This site poses a mixed chemical problem: small and oily side chains on its helices lie among charged and polar groups, and a binder has to cover the former without leaving the latter buried and unpartnered. The target is a UL30 family ribosomal protein from Candidatus Parvarchaeota, possibly a single domain of it, and the binder is a nanobody. Every structure and binding change here is computed by a model, not measured.

Target sequence: MEKICAVRIRSIIRANASVRRAVVALNLKKQNNCVILDKNPAIIGLLRQSEGVVTYGELNKETAAKLIGRALKQRGKKVEDLNAFIDSFFEGNAKLQDIGLKNLFRMHPPRGGFGRKGKSVPFKAGGSIGYRKEKINELLNRMM

Starting nanobody: EVQLVESGGGLVQAGGSLRLSCVASGITIENVLMAWYRQPPGNERDWVATIFEDYIRYADSVKGRFTVSRDNAKNTLYLQMNSLEPEDTATYYCWDRYEQIWGQGTLVTVSS

This is the structural model for those sequences.
Amino acid sequence: MEKICAVRIRSIIRANASVRRAVVALNLKKQNNCVILDKNPAIIGLLRQSEGVVTYGELNKETAAKLIGRALKQRGKKVEDLNAFIDSFFEGNAKLQDIGLKNLFRMHPPRGGFGRKGKSVPFKAGGSIGYRKEKINELLNRMM
Amino acid sequence: EVQLVESGGGLVQAGGSLRLSCVASGITIENVLMAWYRQPPGNERDWVATIFEDYIRYADSVKGRFTVSRDNAKNTLYLQMNSLEPEDTATYYCWDRYEQIWGQGTLVTVSS
Repeated sequence: MEKICAVRIRSIIRANASVRRAVVALNLKKQNNCVILDKNPAIIGLLRQSEGVVTYGELNKETAAKLIGRALKQRGKKVEDLNAFIDSFFEGNAKLQDIGLKNLFRMHPPRGGFGRKGKSVPFKAGGSIGYRKEKINELLNRMM
Repeated sequence: EVQLVESGGGLVQAGGSLRLSCVASGITIENVLMAWYRQPPGNERDWVATIFEDYIRYADSVKGRFTVSRDNAKNTLYLQMNSLEPEDTATYYCWDRYEQIWGQGTLVTVSS
């Protein structure tokens, strides 16, 4: 099962109602928060509605392990076999609740920033917002 | 903690109807994006429908036949399934986006 990670990287103060609803639906009310989502048309629709303030892409298992491992350590939790959990999680057979986690990851601002063109330009145009495919994994690693 | 309990599955003949229910606890479904998924025998889990406020979306394979809805007073999510086909045979799961949890599932079998 494909997983997407989404991060809100811009303010929503001036956002219209459609953008605000999408951000709330995705649970991205705080800047630099990250969520893990299933890739389906409804989720993609919400991400497109919020692409002016959110960046997202396909999450790989290596980055997921780092993200979840970091969250476990921060909460003083342990799991017997993190790699086995990650495999089951990607299959849809395990849930974050089973290991005491919520699907909300508070991130630091990225080391090296978001890009030379800043946060108001789409990633595909050399900026930061919107869809970035597997490059979301590089960004997430710089935000840990 | 969040729990989701699906019910309403069963055996039905092609062309028939069923309504599935998902009772939630530990979250207020009015405030959370909720979804239905299904897992056909021997296959991966497929997305079926999503609801958040007035944002409602369906997979192409069920559009026009299935309707997702909710009763906020009962904290319950519904899936009305009409014009059922054998290809709709699956275990149906409700899902909350906030905690990314699944219920235990309810089996729907559609016979020809």

Residues are numbered sequentially along each chain, without an antibody numbering scheme. Substitutions are always in the binder, and each variant is built on the running best and compared with it.

## R57Y+Y98W

In the presence of R57Y+Y98W, predicted binding appears greatly diminished. In the starting design, R57 in CDR2 rests against target A42, and Y98 in CDR3 against target N27. With both substitutions, the model cannot place the binder confidently. The new rings may be hard to accommodate, but neither can be blamed individually.

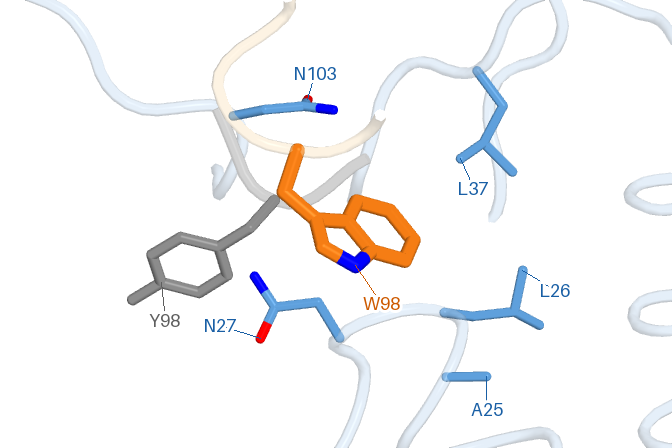
Y98W, with the old side chain in gray, the new one in orange, and target residues including A25, N27 and N103 in blue. Here and below, any dashes link polar atoms that lie close in one sampled model; the text follows the consensus of the predictions, so the two can differ.

## T50N+W95H

The predicted outcome for T50N+W95H is a large loss of affinity. T50 in CDR2 sits against target A42, while W95 in CDR3 only grazes target D38. The pair removes a methyl group and shrinks a large ring, possibly weakening the packing, though there is no reliable pose to confirm this.

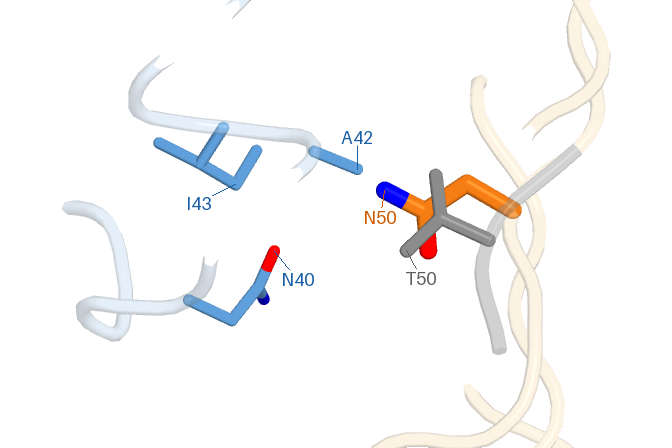
T50N beside target N40, A42 and I43.

## T50E+I101W

The T50E+I101W variant is predicted to bind far less strongly than the running best. Again no dependable pose emerges. Glutamate brings a charge where threonine met the methyl group of target A42, and tryptophan adds bulk where CDR3's I101 lay against target K95 and Q97. Either could be responsible.

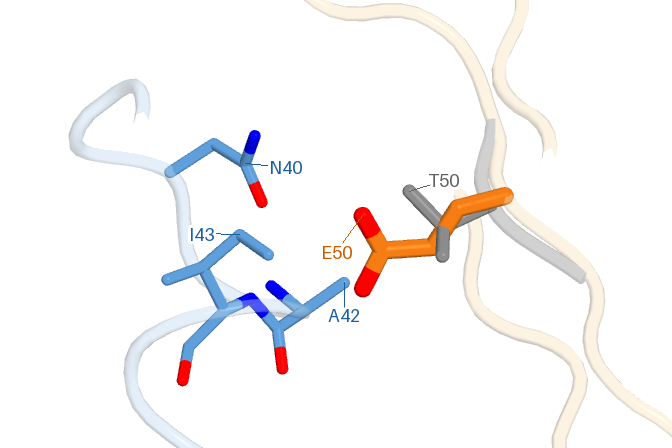
T50E laid onto the earlier design's pose, near target N40, A42 and I43.

## Q100L

For the Q100L variant, modelled binding improves greatly. Q100 in CDR3 hydrogen-bonds to the backbone of target I36 and touches target N103. Leucine gives up that bond and settles against target F89, whose aromatic ring probably suits a hydrocarbon neighbor better than an amide. Elsewhere, binder E1 gains contact with target Q97, and binder L33 with target L46. Q100L is carried forward as the running best.

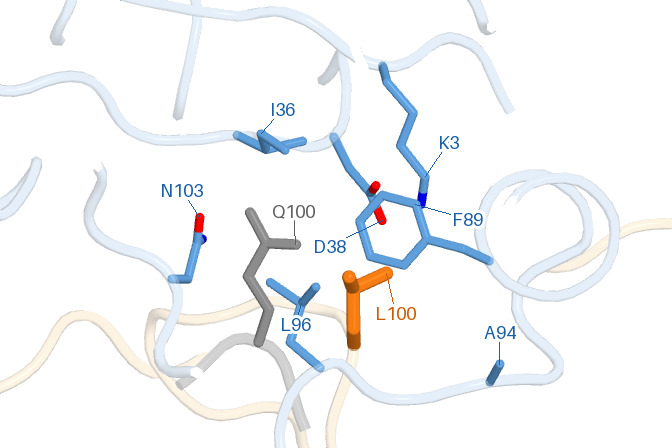
Q100L among target residues including I36, F89 and N103.

## D54N+Y55E

With D54N+Y55E, the interface is predicted to bind much worse. In CDR2, D54 forms a salt bridge with target R21, while Y55 lies against target R21, A42 and L46 and hydrogen-bonds to the A42 backbone. Afterward, N54 has no lasting contact and E55 only brushes R21. Moving the negative charge along by one residue apparently cannot replace the lost salt bridge and ring.

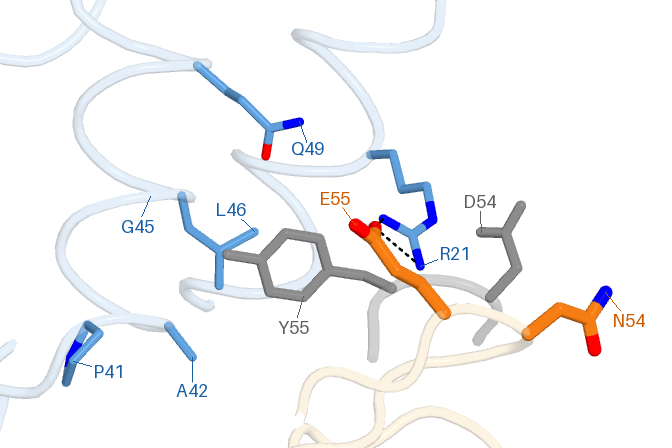
D54N+Y55E near target R21, A42 and L46.

## L33M+Y55Q

In the presence of L33M+Y55Q, computed binding appears sharply diminished. L33 in CDR1 and Y55 both touch target L46, and with these more flexible replacements the binder's placement becomes uncertain. Both variants that remove the Y55 ring fare badly, hinting that it matters, although each carries a second substitution.

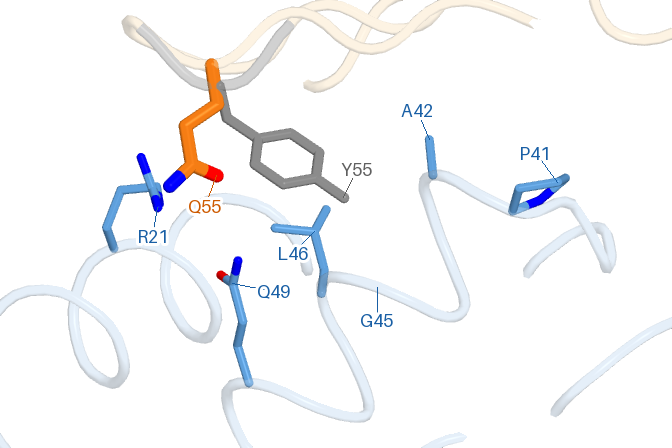
Y55Q laid onto the earlier design's pose, near target R21, A42 and L46.

## R57K+R97Q

For R57K+R97Q, the prediction is a large gain of affinity. K57 touches target A42 just as arginine did. In CDR3, R97 lay against target N27, whereas the new glutamine meets target I43; a shorter, neutral side chain may fit more easily beside this nonpolar residue. Binder Y37 also picks up target M1, binder Y98 reaches target A25, and binder W102 gains a backbone hydrogen bond to target K95. This variant cannot apportion the credit, and both substitutions join Q100L in the running best.

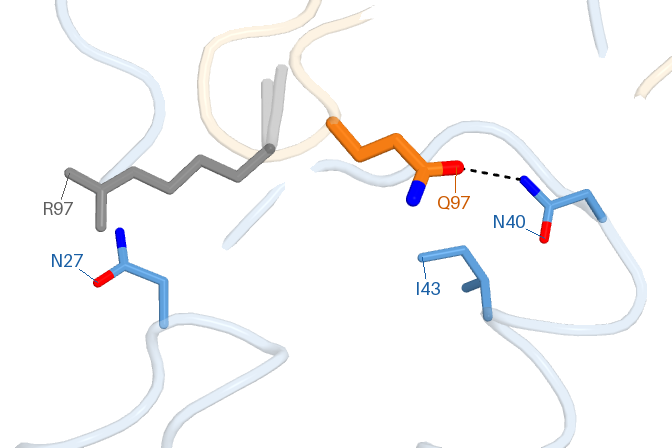
R97Q with target N27, N40 and I43.

## K57R+E99N

The K57R+E99N variant is expected to bind about as strongly as the running best, which stays in place. Restored R57 still touches target A42. E99 in CDR3 lies against target K102 and hydrogen-bonds to the backbone of target N103, whereas N99 hardly reaches N103. Other contacts come and go, perhaps in balance. Since arginine can return at no evident cost, R97Q looks the likelier source of the preceding gain.

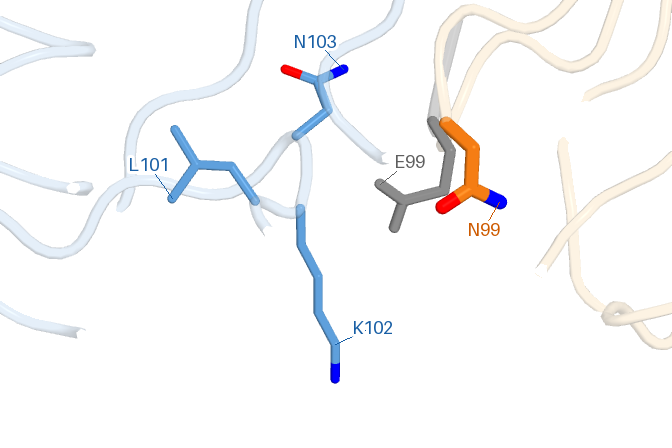
E99N beside target L101, K102 and N103.

## D54G

For the D54G variant, predicted binding persists essentially unchanged. Glycine abandons the salt bridge to target R21, and binder F52 loses touch with that arginine too. The charge pair may be worth little because water competes for both partners. This points toward Y55E as the costlier half of D54N+Y55E, although glycine is not asparagine. The running best keeps D54.

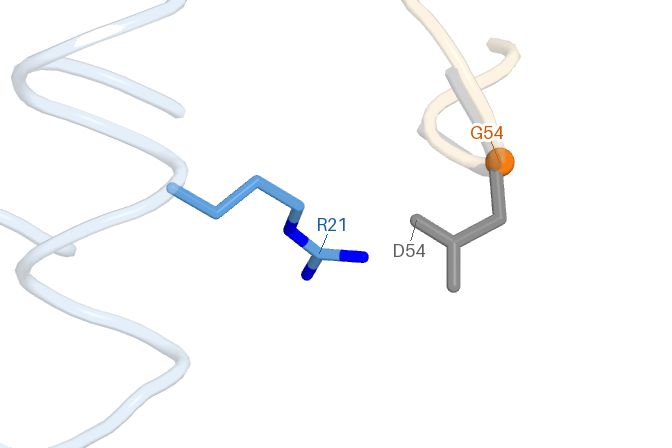
D54G opposite target R21.

## L100T

With L100T, the modelled interface binds worse. In the running best, L100 nestles against target I36, F89 and N103; threonine only skims these and target K95. Binder W95 also loses its hydrogen bond to target D38. Shorter and more polar, threonine probably cannot fill the space that leucine occupies.

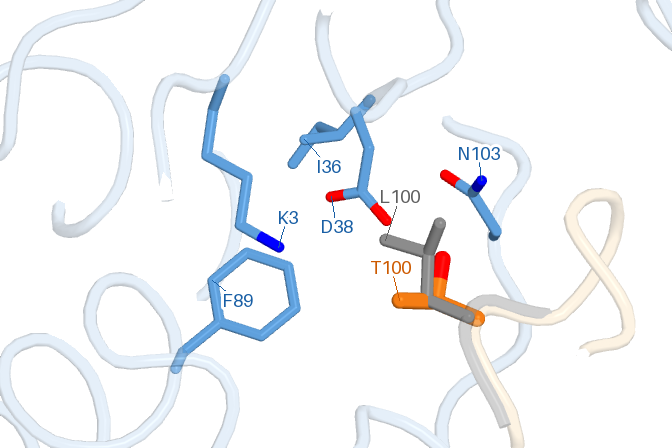
L100T among target residues including I36, F89 and N103.

## E53Q+E99N

In the presence of E53Q+E99N, predicted binding appears unaffected. E53 in CDR2 has only a glancing contact with target R21, while E99 meets target K102 and N103. Neither replacement keeps a stable contact, and the surrounding interface shuffles. These two negative charges seem dispensable, but removing them earns no place in the running best.

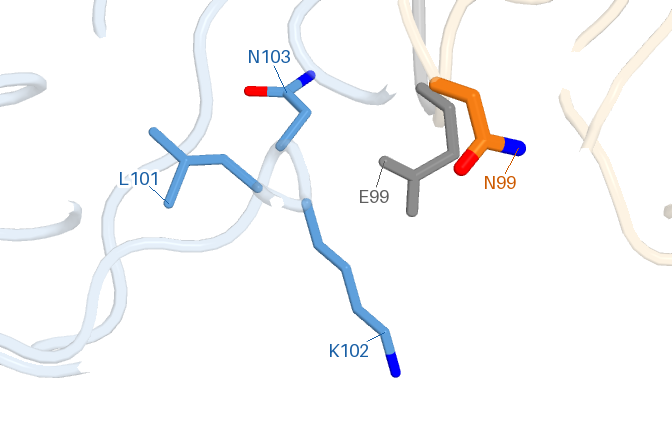
E99N and target L101, K102 and N103.

## Y98F

The predicted outcome for Y98F is no appreciable change in affinity. Phenylalanine loses tyrosine's hydrogen bond to the backbone of target V24, but keeps the packing against target A25 and N27 and the backbone hydrogen bond to target N103. The hydroxyl therefore seems to add little. Y98 stays.

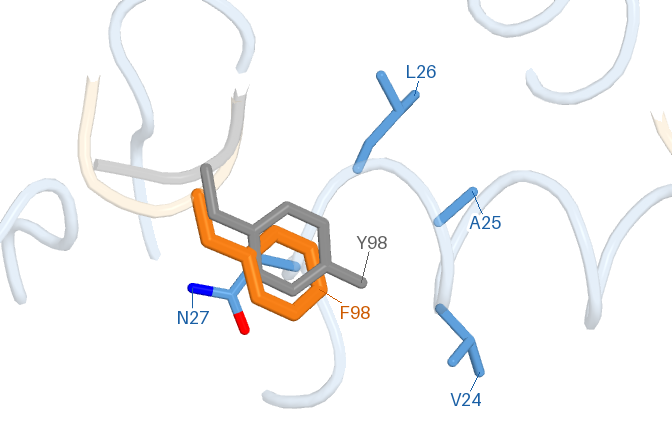
Y98F alongside target V24, A25 and N27.

## L100G

The L100G variant is computed to bind less strongly than the running best. Without a side chain, this position loses target I36 and F89 and makes only faint contacts with target N103 and nearby residues. Binder E1 and V2 also let go of target Q97. Glutamine, threonine and glycine all trail leucine, suggesting that this spot needs both size and nonpolar character.

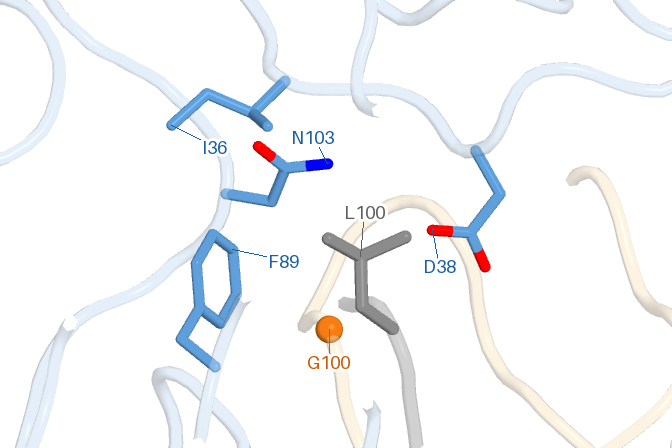
L100G with target I36, D38, F89 and N103.

## L33F

For the L33F variant, predicted binding deteriorates. Leucine touches target L46, and phenylalanine extends that contact to target A25 and I43. Meanwhile, binder Y37 and W95 lose target M1, and binder W102 loses its backbone hydrogen bond to target K95, although W95 and binder Q97 find other packing. The larger ring may nudge the binder out of register, paying for local contact with losses farther away.

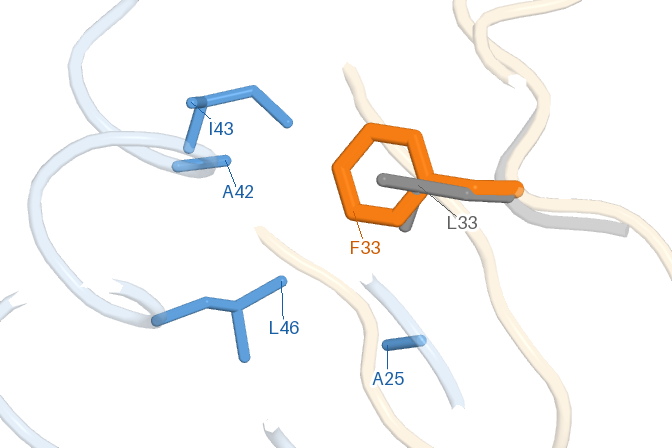
L33F near target A25, A42, I43 and L46.

## E99N

With E99N alone, the interface is predicted to bind no differently. Asparagine drops the contacts with target K102 and N103, while binder L33 shifts from target L46 to I43 and binder Y37 gains a hydrogen bond to target D38. The substitution is not kept. Its neutrality on its own suggests that K57R and E53Q were also roughly neutral.

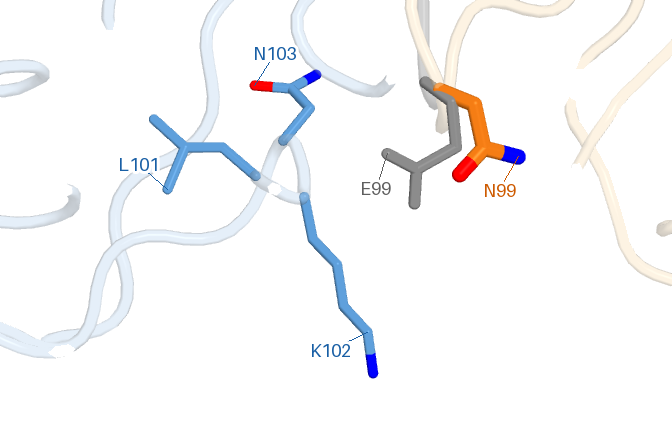
E99N next to target L101, K102 and N103.

## What the predictions favor

The overall best design carries R57K+R97Q+Q100L. It has a confidently modelled interface and is predicted to bind far better than the starting nanobody.

Final sequence: EVQLVESGGGLVQAGGSLRLSCVASGITIENVLMAWYRQPPGNERDWVATIFEDYIKYADSVKGRFTVSRDNAKNTLYLQMNSLEPEDTATYYCWDQYELIWGQGTLVTVSS

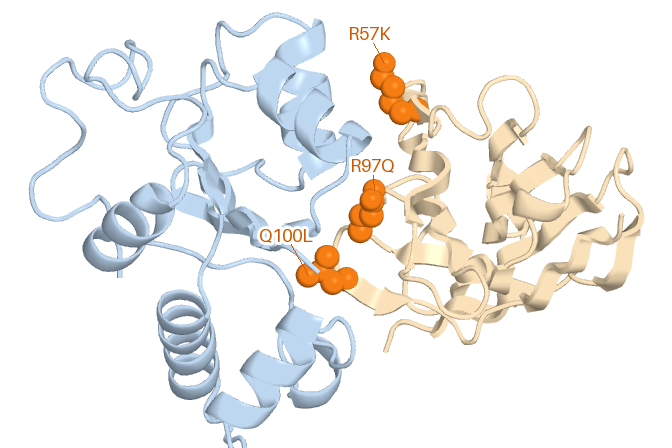
The final complex, with the target in pale blue, the binder in pale orange, and the side chains that differ from the start as orange spheres.

The predictions most clearly favor a sizeable nonpolar side chain, leucine among those tried, at binder position 100, against target I36 and F89. They also favor glutamine over arginine at binder position 97, beside target I43, though that substitution is never tested alone. Around target A42 and L46, they support keeping binder L33 and, on evidence from paired substitutions only, T50 and Y55. Binder position 98 accepts tyrosine or phenylalanine against target A25 and N27.

The binder's acidic residues at 53, 54 and 99 appear optional, and position 57 takes lysine or arginine. The things to avoid are a small or polar residue at 100, phenylalanine at 33 and, more tentatively, replacing T50 or the Y55 ring, or adding tryptophan at 98 or 101. In these models, the target rewards well-fitted nonpolar packing more than it rewards any of the salt bridges or hydrogen bonds tested.